Interviewer: A glycine sits at the very tip of this target's tail. The protein is the molybdopterin synthase sulfur carrier subunit from Saccharibacter, and its binder is a nanobody, numbered sequentially along the chain.

The target: MMRITLEYFAQLRDLAGCTREERDIDAISLGTLYEQVRRDYQFPLERDQLRVAVNDAFASWDEAPHEGDMVVFIPPVTGG

The starting nanobody: QVQLVESGGGLVQAGGSLRLSCAASGRTLNLYVVGWFRQAPGKEREFVAAIDLVFGNTYYADSVKGRFTISRDNAKNTVYLQMNSLKPEDTAVYYCAAYRYDRPDSPDESNYDYWGQGTQVTVSS

Modelled complex:
């Protein structure tokens, strides 16, 4: 188990009902983590519609986070 | 939390070129929108160009399209404004500014949370 912080932008923030939350997770990929939160909050976006960052550095979906990381799922913000 | 410093301004003849730099410290700009604004004496500050550093979309004021290019250096925490075919009406103080990528209207200066001190660009005839 490791403790990470999740940050949500734009429509994901609205759907999650929070800007940030902490979770205790097993050693899983960022892709698996996204699918868990996607299911929890019923996010409509698939991974290929987003970018993911860890500690403000862009990451691949195959990477796994570490203890204390901040993970951000970033949907496109379109329309002014 | 983010500090921005502009450089690269100066005096240049009409038709010339300059490259402005916006160097950031405190946090990486990866999750930000970075914009350039300019203010000539006696005028309101106006939007010039912006780049979102998440998806790479760029936006330009009509007055600079085709002449200015906004870009970033992936290895540095720096955004550039390449200004070509400069005209006397481009004379202004140029400000770089940034906000986290969570709002859509990058030409709206009220969205920008962090501002640099500005760099003077003077284009002579």
């Amino acid at each position: 188990m490791m403790r990470i912080t999740l940050e949500y932008f734009a429509q994901l923030r609205d759907l999650a009902g929070c800007t940030r939350e902490e979770r205790d997770i097993d050693a899983i990929s960022l892709g698996t983590l996204y699918e868990q939160v996607r299911r929890d909050y019923q996010f409509p976006l698939e991974r290929d519609q987003l970018r993911v960052a860890v500690n403000d550095a862009f990451a691949s979906w195959d990477e796994a986070p570490h203890e204390g990381d901040m993970v951000v799922f970033i949907p496109p913000v379109t329309g002014g | 939390q983010v500090q921005l410093v502009e450089s690269g301004g100066g005096l240049v003849q009409a038709g010339g070129s300059l490259r402005l730099s916006c160097a950031a410290s405190g946090r990486t700009l990866n999750l930000y929108v970075v914009g350039w604004f300019r203010q000539a004496p006696g005028k309101e500050r106006e939007f010039v160009a912006a780049i979102d550093l998440v998806f790479g979309n760029t936006y330009y004021a009509d007055s600079v399209k085709g002449r200015f290019t906004i870009s970033r250096d992936n290895a540095k925490n720096t955004v550039y404004l390449q200004m070509n075919s400069l005209k006397p009406e481009d004379t202004a103080v140029y400000y770089c500014a940034a906000y986290r990528y969570d709002r859509p209207d990058s030409p709206d200066e009220s969205n920008y949370d962090y501002w640099g001190q500005g760099t003077q660009v003077t284009v002579s005839s």

What surface do they share?

Designer: Target strands carrying E7, R51 and I74, loops carrying F9, D56 and F58, and the tail from P75 to G80. Every structure and outcome here is computed, not measured.

Interviewer: The binder's N30, in CDR1, hydrogen-bonds to the target's D56 backbone and rests on F58. Its V54, in CDR2, touches R51, F58 and I74. Is N30S/V54L predicted to bind worse?

Designer: Yes, far worse. No reliable pose emerges, and neither substitution can be singled out.

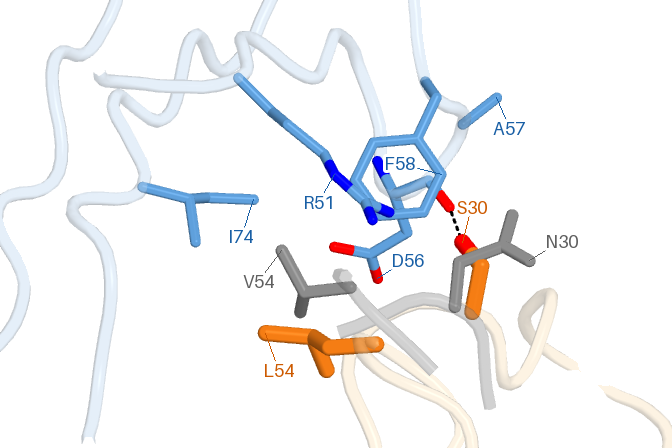
N30S/V54L near target R51, D56 and F58, with old side chains gray, new ones orange and target residues blue. Only one of the repeated predictions is pictured each time, with dashes for its possible hydrogen bonds; only those that persist from model to model count as bonds in the text.

Interviewer: V54 also makes a backbone hydrogen bond to target R51. Is V54E expected to hold on as well?

Designer: No, far less well, with no dependable pose. Despite the nearby arginine, burying a charge against F58 and I74 is probably costly.

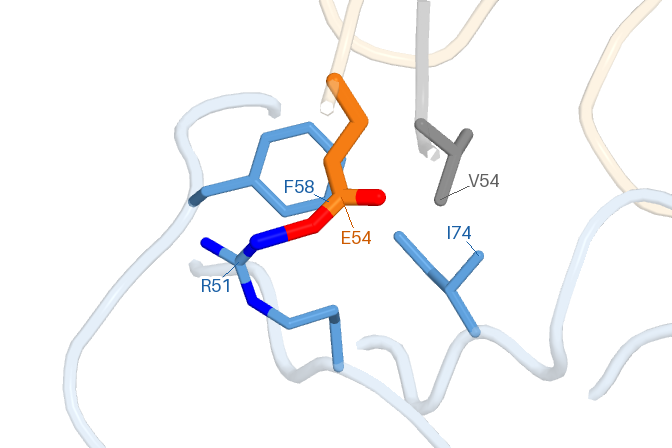
V54E with target R51, F58 and I74.

Interviewer: N30 meets target D56 and F58, while D105, in CDR3, grazes G80. Does N30H/D105S improve predicted binding?

Designer: It appears not; binding worsens greatly. Without a credible pose, the cause stays unclear.

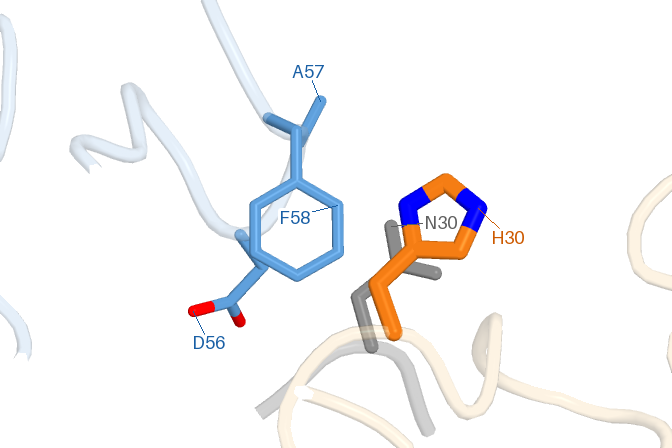
N30H with target D56, A57 and F58.

Interviewer: The binder's F55, in CDR2, lies against target R51, P75 and P76. Is F55Y likely to hurt the interaction?

Designer: No, it should help. Tyrosine keeps that packing and hydrogen-bonds to the R51 and I74 backbones, so the added hydroxyl probably anchors the ring. This becomes the working design.

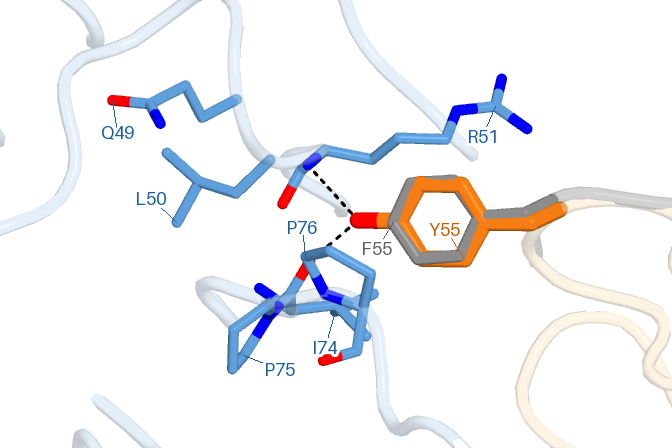
F55Y with target R51, I74, P75 and P76.

Interviewer: In CDR1, L31 nestles among target A53, D56, F58, V72 and I74. Is L31Y predicted to bind worse?

Designer: Yes, far worse. Tyrosine reaches F9 and hydrogen-bonds to D56, but leaves F58 and V72. A long, flat ring seems to fit this hydrophobic patch less well than leucine.

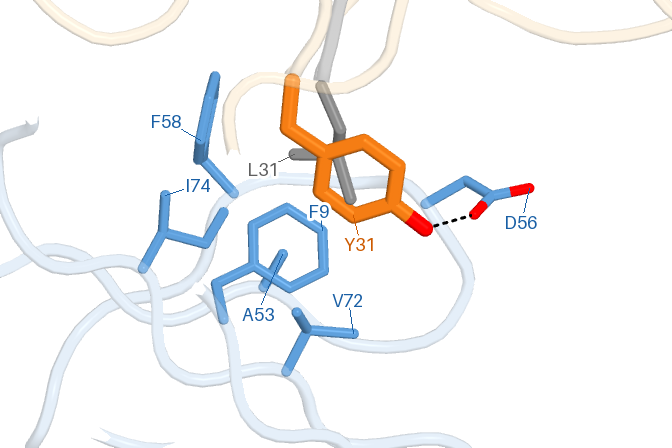
L31Y with target F9, D56, F58 and V72.

Interviewer: Back to N30, against target D56 and F58. Is N30S alone expected to hold on as well as the working design?

Designer: No, less well. Serine keeps the bond to the D56 backbone but loses F58, suggesting that asparagine's extra reach matters.

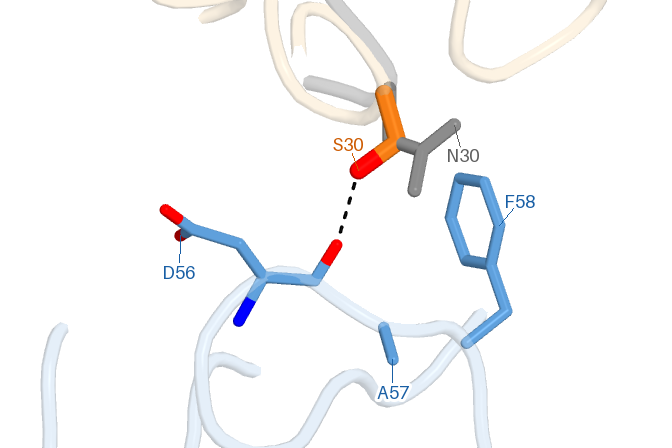
N30S with target D56, A57 and F58.

Interviewer: In CDR3, Y101 covers target I74, P76 and V77 and hydrogen-bonds to the V77 backbone, while S106 brushes G80. Does Y101A/S106L improve predicted binding?

Designer: It appears not; little changes, so neither is kept. Alanine makes only glancing contacts, but leucine settles on G79, and the binder's D102 gains a backbone bond to target A10. Gains may offset losses.

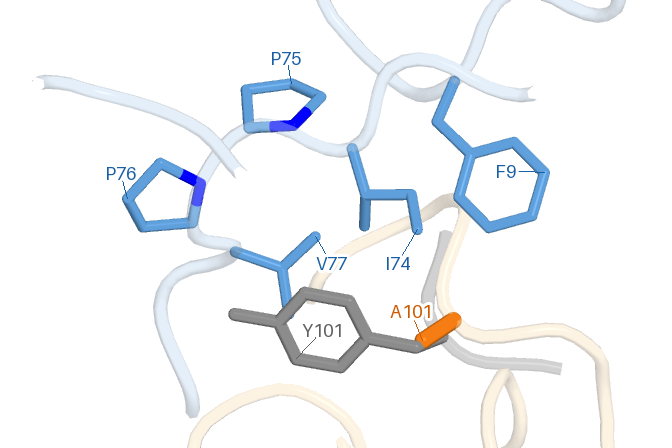
Y101A with target I74, P76 and V77.

Interviewer: P107, also in CDR3, rests on the target's G80. Is P107E likely to hurt?

Designer: No, the interaction probably stays about the same, and we keep proline. Glutamate finds no lasting partner, so touching the tail's tip seems to matter little.

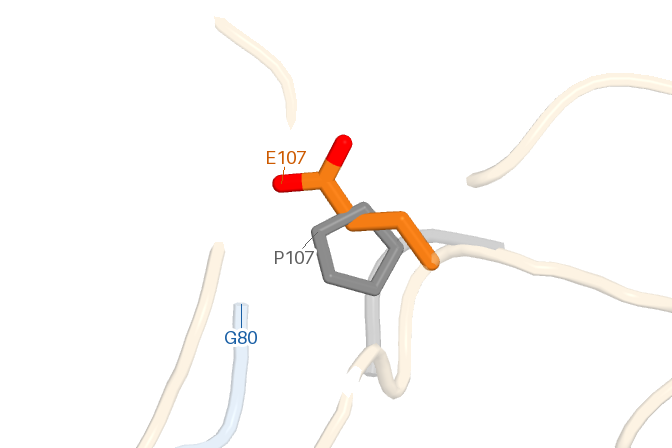
P107E with target G80.

Interviewer: The binder's Y55 packs against target R51 and both tail prolines, and bonds to the R51 and I74 backbones. Is Y55Q predicted to bind worse?

Designer: Yes, worse. Glutamine only skims P76 and V77, and the binder's N30, V54 and Y101 each lose a contact. Polarity apparently cannot replace the ring.

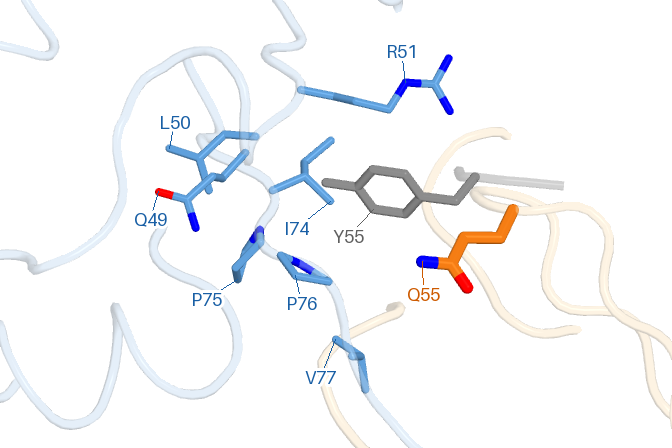
Y55Q with target R51, I74, P76 and V77.

Interviewer: R100, in CDR3, forms a salt bridge with target E7 and leans on F9. Is R100G expected to hold on as well?

Designer: No, far less well, and no convincing pose remains. Glycine offers neither charge nor packing surface, and may loosen the loop.

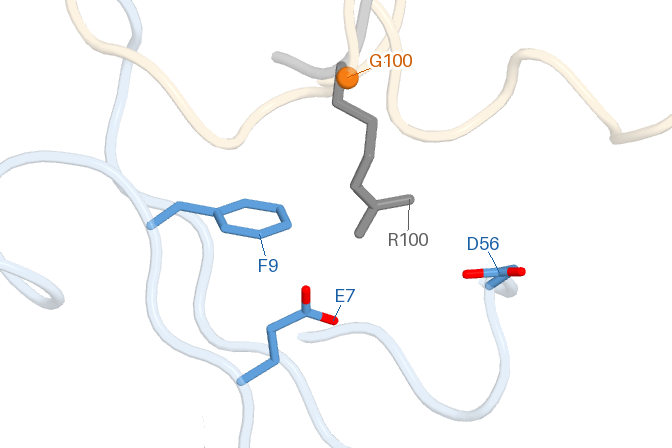
R100G with target E7, F9 and D56.

Interviewer: V54 sits on target F58 and I74, and S106 is just touching G80. Does V54L/S106N improve predicted binding?

Designer: It appears not; binding worsens greatly. Leucine additionally reaches F9, asparagine has no stable contact, and the pose shifts, pulling the binder's Y55 off R51. I suspect leucine's bulk, though it is not isolated here.

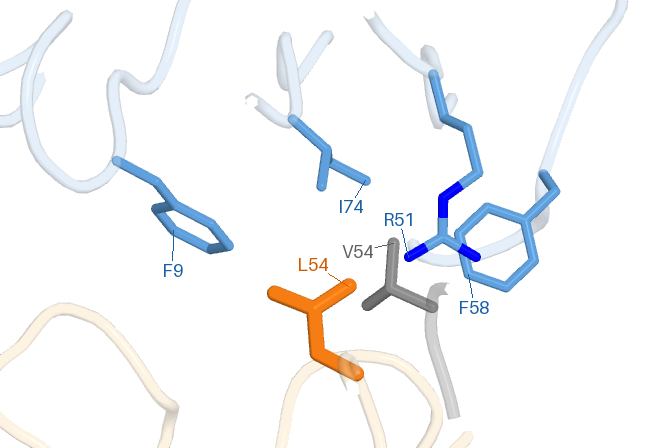
V54L with target F9, R51, F58 and I74.

Interviewer: T28, in CDR1, lies against target D56, and S106 skims G80. Is T28I/S106H likely to hurt?

Designer: No, it should help. Isoleucine hardly meets D56, while histidine rests on G79 and pairs with it backbone to backbone. Securing the tail is a plausible reason, but neither substitution earns the credit alone. Both join F55Y in the working design.

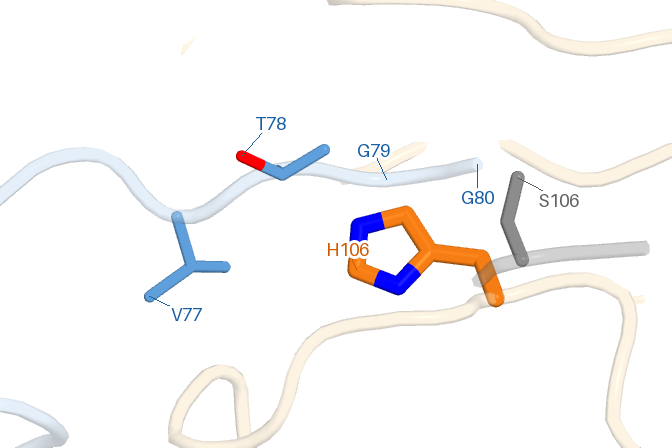
S106H with target V77, T78, G79 and G80.

Interviewer: The binder's Y59, in CDR2, now touches target G79. Is Y59T predicted to bind worse?

Designer: Yes, far worse. Threonine scarcely reaches the tail, and two backbone bonds vanish: binder D105 to target T78, and binder H106 to target G79. Tyrosine may hold the tail in position for CDR3.

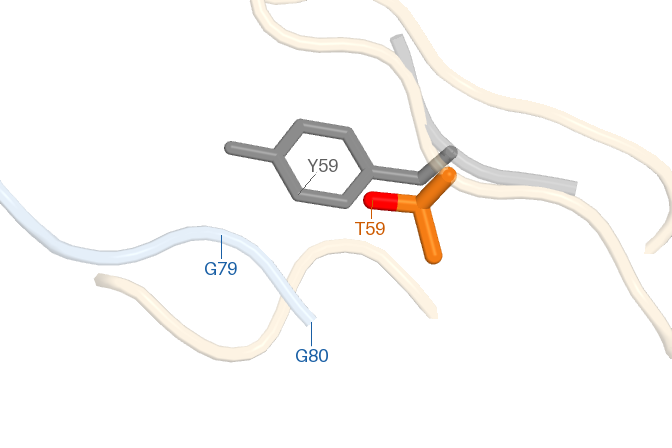
Y59T with target G79 and G80.

Interviewer: Y59F keeps the ring that meets G79. Is it expected to hold on as well?

Designer: No, less well, though the drop is smaller. Phenylalanine makes no persistent contact, and the same backbone bonds go. The hydroxyl seems to matter too, although the contacts don't show how.

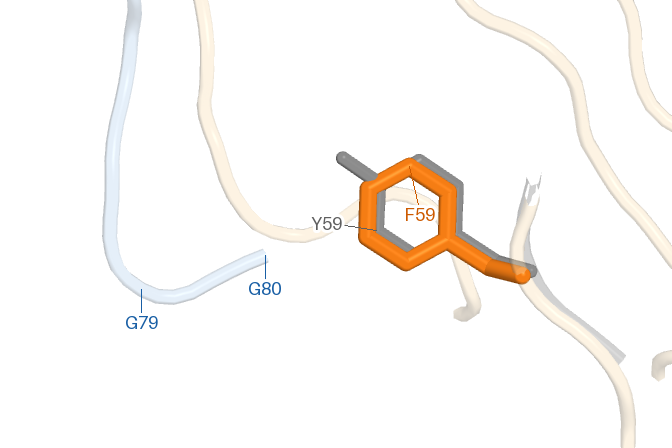
Y59F with target G79 and G80.

Interviewer: Y55 still bridges target R51, I74 and the prolines. Does Y55G improve predicted binding?

Designer: It appears not; binding worsens greatly, with no trustworthy pose. Removing both ring and hydroxyl presumably empties the space beside the prolines.

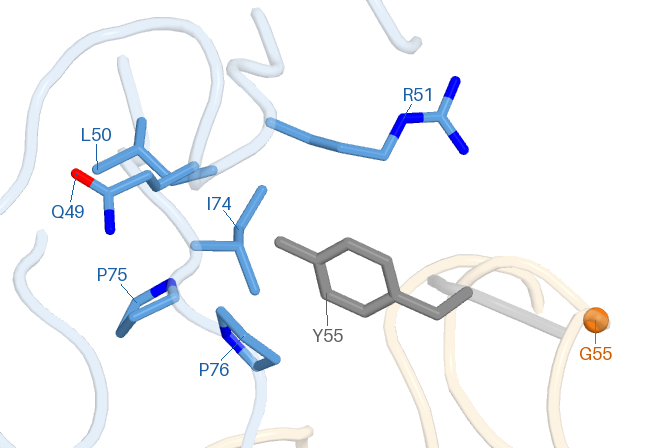
Y55G laid onto the working design's pose, with target R51, I74, P75 and P76.

Interviewer: The binder's Y101 lies along target I74, P76 and V77. Is Y101R likely to hurt?

Designer: Yes, it likely hurts badly, and no clear pose forms. Alanine was tolerated alongside S106L, so losing the ring may not be the whole cause. A positive charge probably suits this nonpolar stretch near target R13 poorly.

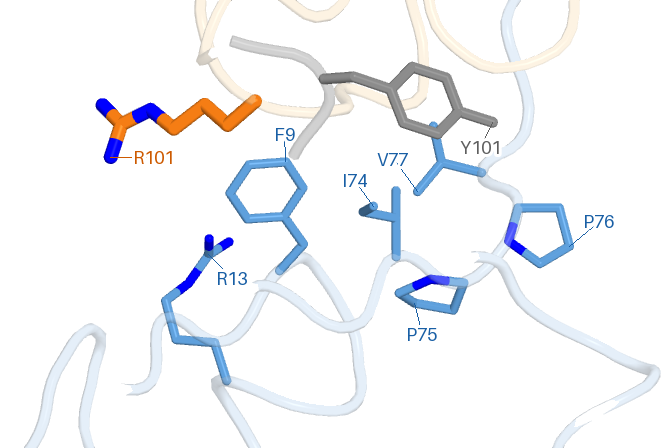
Y101R laid onto the working design's pose, with target R13, I74, P76 and V77.

Interviewer: The binder's R100 now forms salt bridges with both target E7 and D56, besides touching F9. Is R100N predicted to bind worse?

Designer: Yes, far worse, again without a reliable pose. Like glycine, asparagine presumably lacks the length and charge to engage those acids.

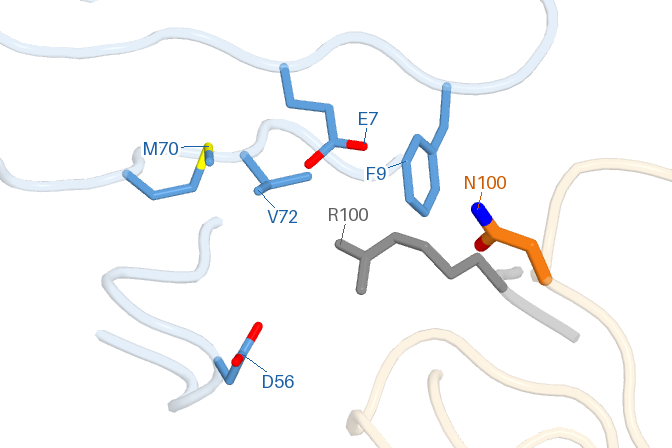
R100N with target E7, F9 and D56.

Interviewer: V54 contacts target F58, I74 and, through its backbone, R51. Is V54F expected to hold on as well?

Designer: No, far less well. Phenylalanine keeps those contacts and adds V77, but the binder's Y101 loses P76 and its bond to V77, and Y59 leaves G79. The larger side chain seems to crowd the tail.

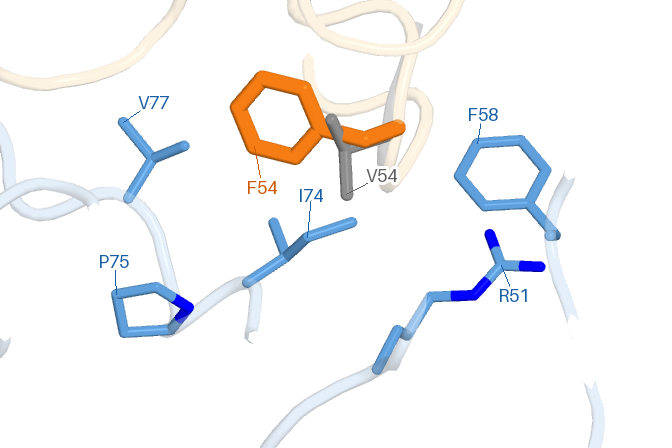
V54F with target R51, F58, I74 and V77.

Interviewer: Which design comes out best?

Designer: T28I/F55Y/S106H. It is predicted to bind far better than the start, with moderate confidence in the modelled interface.

Its sequence: QVQLVESGGGLVQAGGSLRLSCAASGRILNLYVVGWFRQAPGKEREFVAAIDLVYGNTYYADSVKGRFTISRDNAKNTVYLQMNSLKPEDTAVYYCAAYRYDRPDHPDESNYDYWGQGTQVTVSS

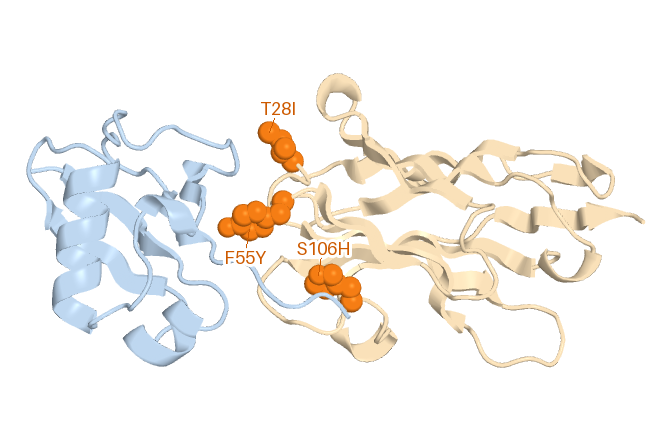
The final complex, with the target pale blue, the binder pale orange and side chains that differ from the start as orange spheres.

Interviewer: What does this target want from a binder?

Designer: The predictions favor compact hydrophobic residues, L31 and V54, on the target patch around F58 and I74, with N30 at its edge. They favor tyrosine at binder position 55, packing against prolines while bonding to backbone, and a long, positive R100 reaching target E7 and D56. Along the tail, they favor Y59 and backbone pairing from D105 and H106, the latter introduced together with I28. Binder position 107 looks permissive. They argue against extra bulk at binder positions 31 and 54, a negative charge at 54, a positive one at 101, and trimming the side chains at 30, 55, 59 or 100.